# Shaping a nanobody against a DUF2493 protein

The target is a bacterial DUF2493 domain-containing protein, and the sequence here may be a single domain of it. The binding site lies mostly toward its C-terminal end, across a helix, strands and neighbouring loops.

Target sequence: MKLAVIGSKEFQDFRLLAIEIEKENNVTKIISGAALGTDSLARRYAIQNNIPLLEFPPDYAKYGTQAKHVRDNQIVNHCDKVLAFWDGVCEGTKYTMDYAHQQKVPVRIVWVGKPRTGNKM

Starting nanobody (VHH): QVQLAESGGGLVQAGGSLRLSCAASGRFSGLIAMGWFRQAPGKERDFVAGINQNDGDTYYADSVKGRFTITRDNYKNTLYLQMDSLKPEDTAVYYCKGLEGPLATTPLPDVWGQGTLVTVSS

Predicted complex (target, then binder):
Amino acid sequence: MKLAVIGSKEFQDFRLLAIEIEKENNVTKIISGAALGTDSLARRYAIQNNIPLLEFPPDYAKYGTQAKHVRDNQIVNHCDKVLAFWDGVCEGTKYTMDYAHQQKVPVRIVWVGKPRTGNKM
Amino acid sequence: QVQLAESGGGLVQAGGSLRLSCAASGRFSGLIAMGWFRQAPGKERDFVAGINQNDGDTYYADSVKGRFTITRDNYKNTLYLQMDSLKPEDTAVYYCKGLEGPLATTPLPDVWGQGTLVTVSS
Repeated sequence: MKLAVIGSKEFQDFRLLAIEIEKENNVTKIISGAALGTDSLARRYAIQNNIPLLEFPPDYAKYGTQAKHVRDNQIVNHCDKVLAFWDGVCEGTKYTMDYAHQQKVPVRIVWVGKPRTGNKM
Repeated sequence: QVQLAESGGGLVQAGGSLRLSCAASGRFSGLIAMGWFRQAPGKERDFVAGINQNDGDTYYADSVKGRFTITRDNYKNTLYLQMDSLKPEDTAVYYCKGLEGPLATTPLPDVWGQGTLVTVSS
């Protein structure tokens, strides 16, 4: 099963990301954007677990202001399921979930809080 | 378009309990996820609890885990937040949020309620 892992650029909880990916059955490929936050953690997870990784960076030269949306469409079009780490406000994550729903790709939302500065409480 | 209305806020002593309700008007069956957020004076709006329609899975911020319980009643079109063992730090305006599922070609609209004030006195 090809799993897209998406979320905000501010998400930094690798342990939670790993736990939630491990709940998915038979992940054979991870699909993500090439951004900070969730995408960086997904890359780290894929490398550490020897899972094939496919990343889609935005192509601003070709698509201009639509580059991020085209990239998000590419993520959805190459996966079987979307796992979204969503803070309830990130617009980029919302766009990708909306597109996945329109394409009838299953979406599982992991609700997250904002990262804390300093020690966790 | 779905509209959300929170109720059940008020003043309560530390250690007490409140139950918040979020009634949805319009097409409730189109909500694929719902959550509670809170905003304390001088702070940003922060995640409290969430629930997904498809699997019923629930999520909690660390600060409320074990004290708060989120539930969803699809027959009453209502989201609940049971708040037990309340602390002065839980004082905030509590907001309900819904994520509508798309019509075939339409992006999912974000829906927020107007908020309900919870004050926890020491």

Numbering runs sequentially along each chain and follows no antibody scheme. All structures and outcomes are computed, and none has been checked by experiment.

At the start, the binder's Ala33, Phe37, Phe47 and Tyr59 gather around target Trp111, while its Asn52 and Tyr59 hydrogen-bond to the backbone of target Ile109. CDR3 reaches from the target's Trp86 and Gly88 to the helix bearing Lys94, His101 and Gln102. Each variant is made from, and compared with, the best design so far, called the parent sequence.

## CDR2 and the middle of CDR3

What happens when Y59L, L103I, L108M and D110I are combined?

Result: Computed binding goes down, and the parent sequence stays. In the parent, Tyr59 lies against target Val110 and Trp111, while Leu108 and Asp110 meet target Lys94. Leucine lacks the tyrosine's ring and hydroxyl, and D110I removes a negative charge beside a lysine. Either loss could matter, but the variant has no reliable pose to show which.

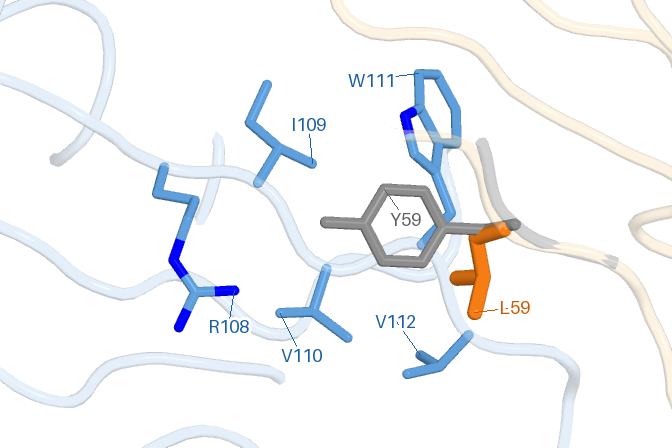
Y59L is laid onto the earlier design's pose, with the old side chain in gray, the new one in orange and target residues Arg108 to Val112 in blue. These views use one predicted model apiece and draw its polar contacts as dashes; only those that persist from model to model count as bonds in the text.

What do P102A and L103G do in CDR3?

Result: They send computed binding up, and both join the parent sequence. Pro102 rests against target His101 and Gln102 beforehand, yet neither new residue keeps a steady contact, so the contacts at these positions do not explain the gain. Removing a rigid proline and adding a flexible glycine may let the loop settle more easily beside the helix.

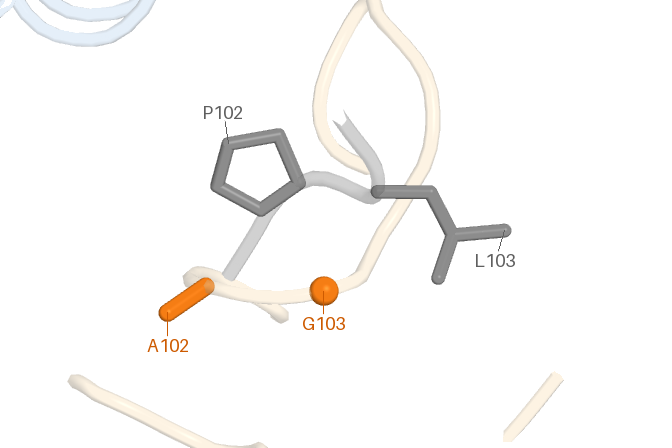
P102A and L103G are shown with the old binder laid onto the new pose.

## Around target Trp111 and Trp86

How does the binder respond to A33Y, Y59W, K97F and L108W?

Result: Computed binding drops sharply, and the variant is set aside. In the parent, Ala33 and Tyr59 touch target Trp111, Lys97 hydrogen-bonds to the backbone of target Gly88, and Leu108 lies against target His101. Larger aromatic side chains may crowd these occupied places, although the variant cannot be positioned with confidence.

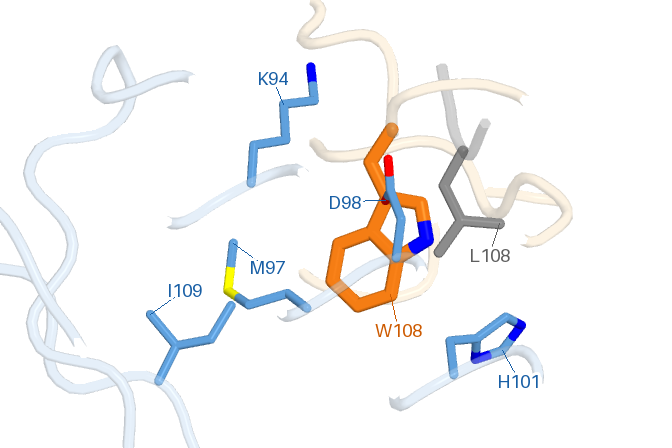
L108W is shown with target Lys94, Met97, Asp98, His101 and Ile109.

What comes of G50L and Y59V in CDR2?

Result: There is a large fall in computed binding, and neither mutation is kept. The parent's Gly50 only grazes target Trp111, but there may be no room for a leucine there. Valine, meanwhile, cannot reproduce the side-chain hydrogen bond expected from Tyr59 to target Ile109. With no dependable pose, both explanations remain inferences.

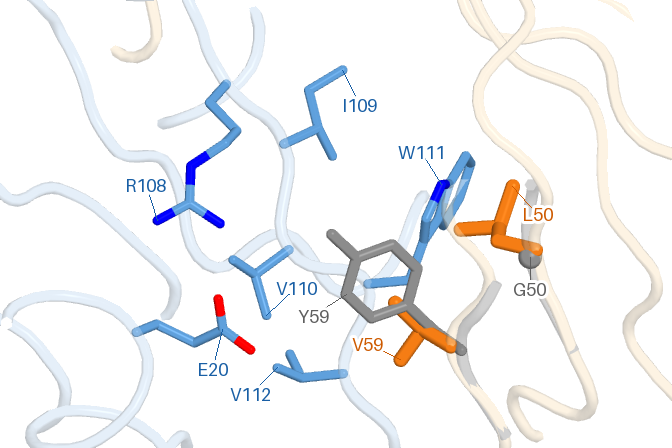
Y59V and G50L are laid onto the earlier design's pose, near target Glu20 and Arg108 to Val112.

How do M34S, N52S, Y59M and L99W fare together?

Result: Computed binding goes far down, leaving the parent sequence in place. The parent's Asn52 hydrogen-bonds to target Ile109 and Trp111, and a shorter serine may not reach them. Methionine lacks the hydroxyl of Tyr59, and tryptophan adds bulk where Leu99 fits against target Trp86 and Lys94. Met34 hardly meets the target but may support the nanobody's core. The variant's placement is uncertain, and these effects cannot be separated.

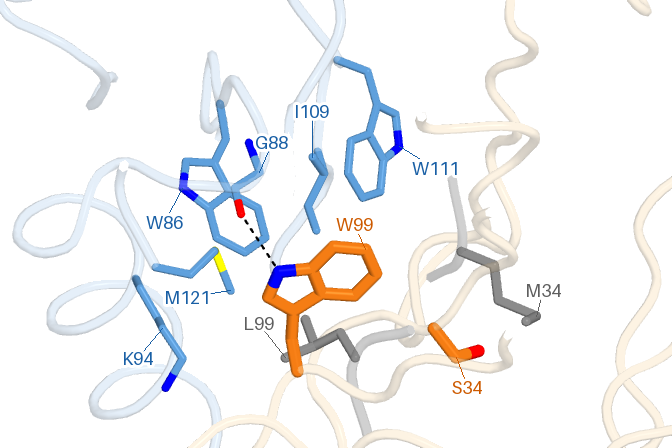
L99W and M34S appear with target residues including Trp86, Lys94 and Trp111.

What about M34W in CDR1 with K97Q in CDR3?

Result: The pair takes computed binding steeply down and is dropped. In the parent, Met34 brushes target Trp111, and Lys97 lies along target Trp86 while bonding to the Gly88 backbone. Glutamine is shorter and uncharged, and tryptophan may be too large for position 34. No trustworthy pose emerges to test either idea.

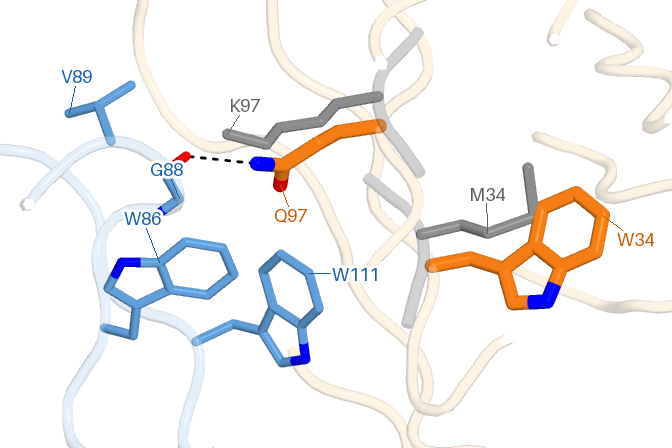
K97Q and M34W are shown with target Trp86, Gly88, Val89 and Trp111.

## The rim of the interface

What is the effect of G30S, D55S, G101N and T106S?

Result: Computed binding goes up by a large margin, and all four mutations are carried forward. Position 30 stays clear of the target, and position 55 gives up a faint contact with target Arg108. Previously without steady contacts, positions 101 and 106 now graze target His101, with Ser106 also near Gln102. The binder's unchanged Pro107 comes to rest on target Asp98. This suggests that CDR3 sits better along the helix, though this variant cannot assign the credit to one mutation.

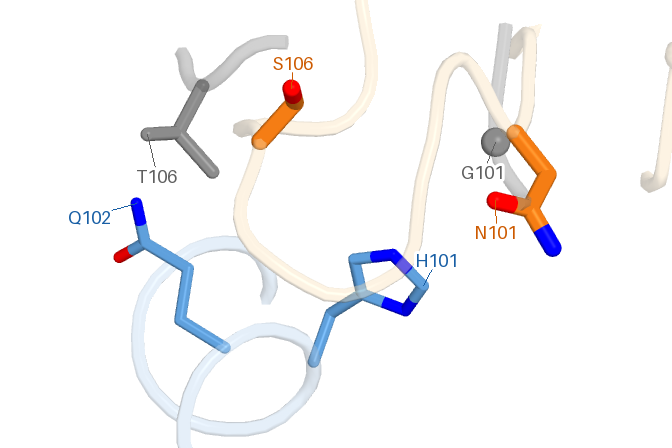
T106S and G101N are shown beside target His101 and Gln102.

What does P109R do on its own?

Result: Computed binding rises, and Arg109 enters the parent sequence. Neither proline nor arginine holds a steady target contact at this CDR3 position, so direct contacts offer no explanation. A freer backbone or a longer-range effect of the added charge is possible.

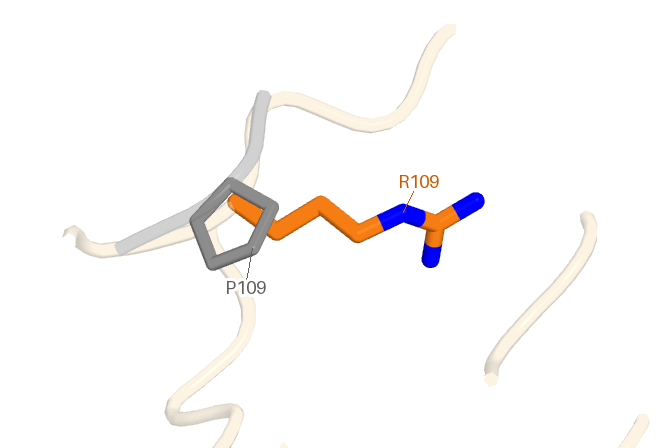
P109R is shown in close-up on the binder.

## The loops facing target Trp111 and His101

Where do G50D and G103S lead?

Result: Computed binding falls a long way, and the parent sequence is retained. In that parent, Gly50 skims target Trp111, and the backbone of Gly103 hydrogen-bonds to target His101. Aspartate might bury a charge against the tryptophan ring, and serine might disfavor a backbone shape open to glycine. The variant has no reliable pose to confirm either.

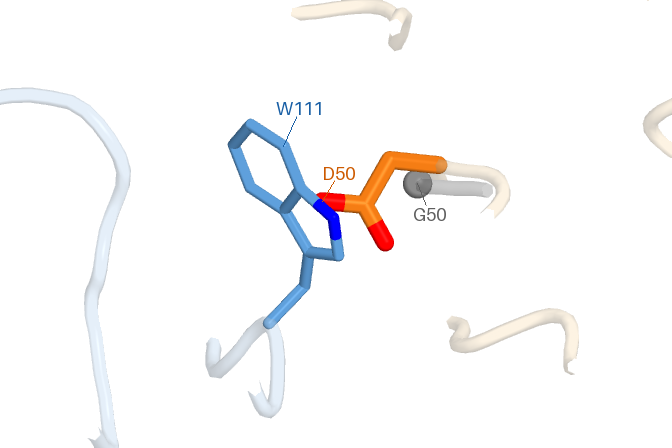
G50D is laid onto the earlier design's pose beside target Trp111.

What if G103L and S106T restore two starting residues?

Result: Computed binding goes down, so neither is adopted. The backbone hydrogen bond from position 103 to target His101 gives way to a glancing contact. Thr106 still brushes target His101 but no longer Gln102, and the binder's Asn101 packs more closely on His101. The lost hydrogen bond is a plausible cause.

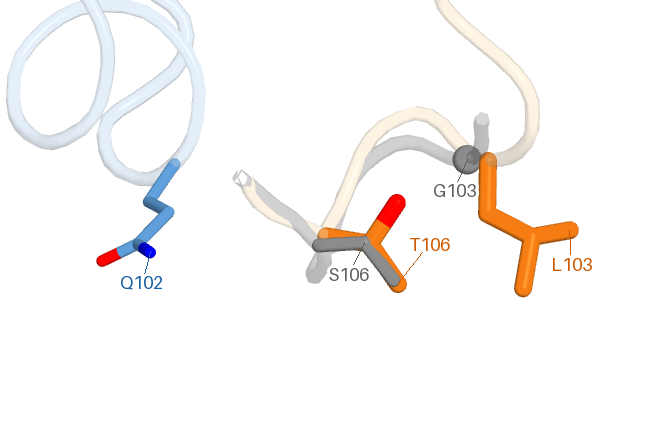
S106T and G103L are shown with target Gln102.

How does a variant carrying A33N, Y59H, K97M and S106D compare?

Result: Its computed binding is far lower, and it is discarded. The mutations alter Ala33 and Tyr59 beside target Trp111, remove the Lys97 amine near target Gly88, and put a charge where Ser106 skirts the helix. Several established contacts may suffer at once, but the new arrangement cannot be modelled confidently.

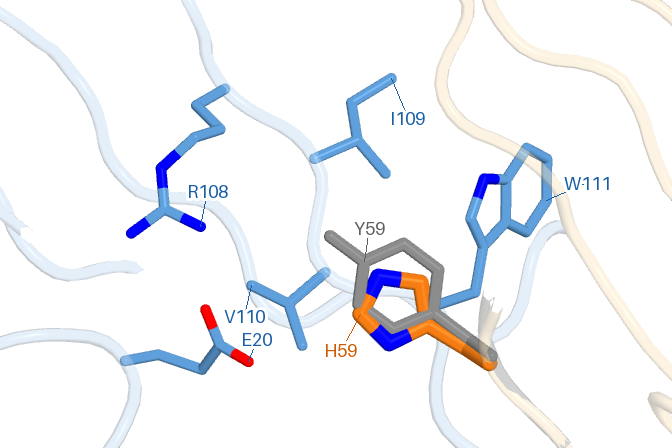
Y59H is laid onto the earlier design's pose, with target Glu20 and Arg108 to Trp111.

What follows from I32L in CDR1?

Result: Computed binding holds about level, and the parent sequence keeps Ile32. Neither residue makes a lasting target contact, and an exchange between similar hydrophobic side chains probably disturbs little.

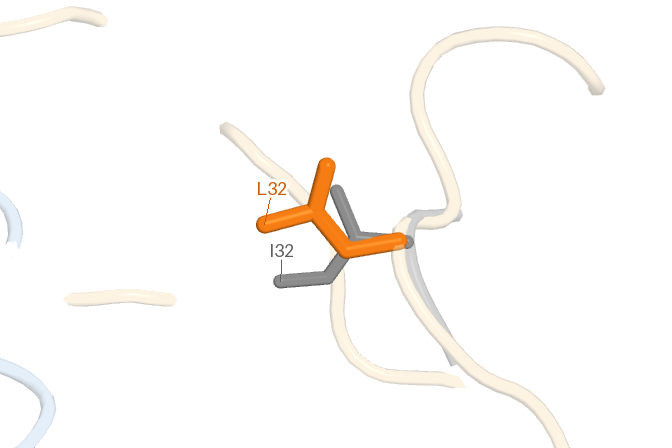
I32L is shown in close-up on the binder.

What happens with G50P and S106A?

Result: Computed binding goes down heavily, and both mutations are left behind. Proline restricts the backbone where Gly50 lies near target Trp111, while alanine removes the hydroxyl of Ser106 near target His101 and Gln102. No dependable pose is found. Every variant replacing Gly50 fares badly, which suggests a need for glycine, but each also carries another mutation.

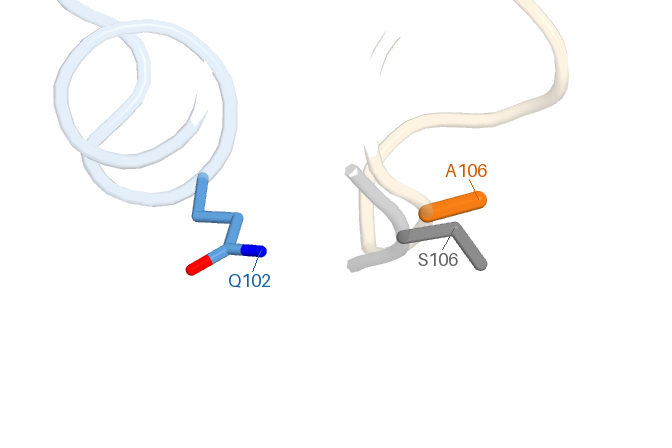
S106A is shown next to target Gln102.

## CDR3 along the target helix

What does reversing an earlier mutation with N101G do?

Result: It brings computed binding down, so Asn101 stays. Both residues only graze target His101, but the rest of the loop responds. Binder Ser106 gains a backbone hydrogen bond to target His101 and Leu108 meets target Met97, while Pro107 loses its packing on target Asp98. Asparagine therefore seems to help through loop shape, and added contacts need not mean stronger predicted binding.

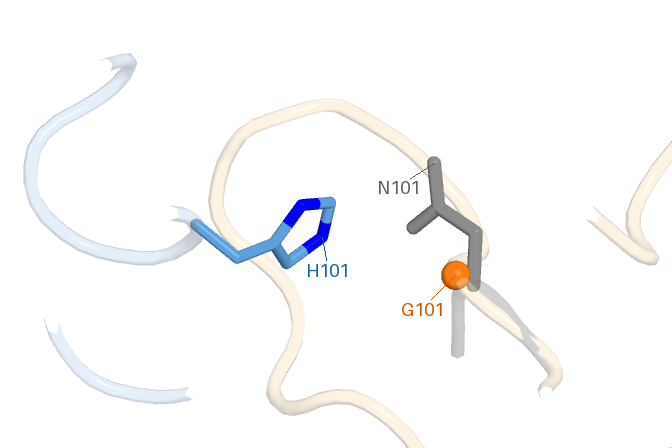
N101G is shown beside target His101.

How does S106T behave alone?

Result: Computed binding is essentially unchanged, and Ser106 remains. Threonine keeps a hydroxyl and the same light contact with target His101 and Gln102. This points to G103L as the likelier cause of the decline when the two mutations are paired.

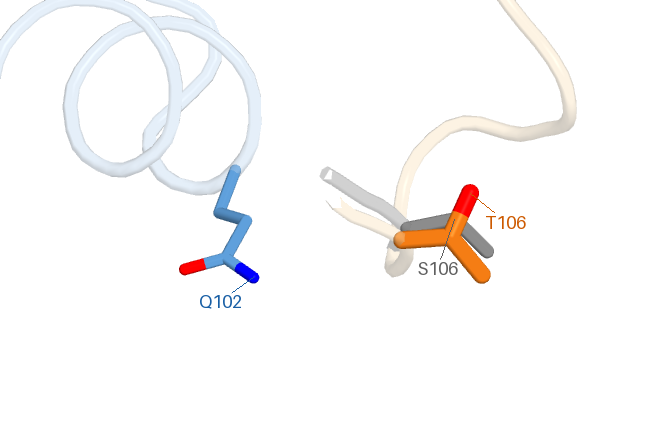
S106T is shown with target Gln102.

## The whole interface

The best design carries G30S, D55S, G101N, P102A, L103G, T106S and P109R. Its computed binding is far above that of the starting nanobody, and its interface is predicted with confidence.

Final sequence: QVQLAESGGGLVQAGGSLRLSCAASGRFSSLIAMGWFRQAPGKERDFVAGINQNSGDTYYADSVKGRFTITRDNYKNTLYLQMDSLKPEDTAVYYCKGLENAGATSPLRDVWGQGTLVTVSS

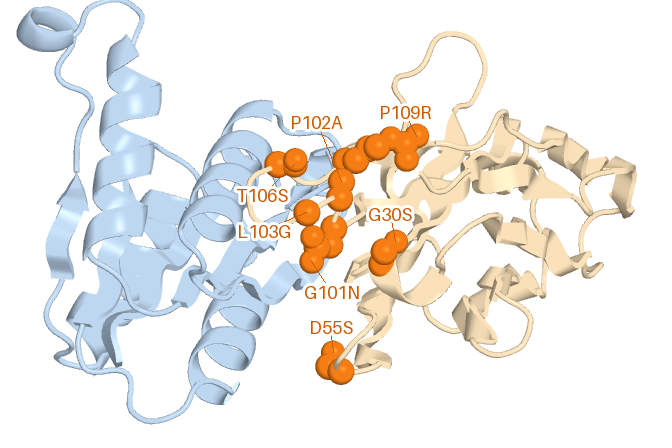
The final complex shows the target in pale blue, the binder in pale orange and the side chains that differ from the start as orange spheres.

The predictions favor a close, largely aromatic fit around target Trp111, supplied by binder Phe37, Phe47 and Tyr59, with small residues at Ala33 and Gly50. Binder Asn52 and Tyr59 provide hydrogen bonds to the target's Ile109 backbone. Nearby, the long Lys97 and aliphatic Leu99 cover target Trp86, Lys97 bonds to target Gly88, and binder Trp112 rests on target Val89. Acidic side chains meet the target's lysines, with Glu44 and Asp46 pairing with Lys114, and Asp110 with Lys94.

Along the helix, the predictions favor a CDR3 with Asn101, small residues at 102 and 103, serine or threonine at 106, and arginine over proline at 109. In this loop, the Gly103 backbone bonds to target His101, Pro107 lies on target Asp98, and the Leu108 backbone bonds to target Lys94 and Asp98.

They disfavor glycine at binder position 101 and, by inference, leucine at 103. They also argue against adding bulk around the two target tryptophans or replacing binder Gly50, Tyr59 or Lys97, although that evidence comes only from combined mutations.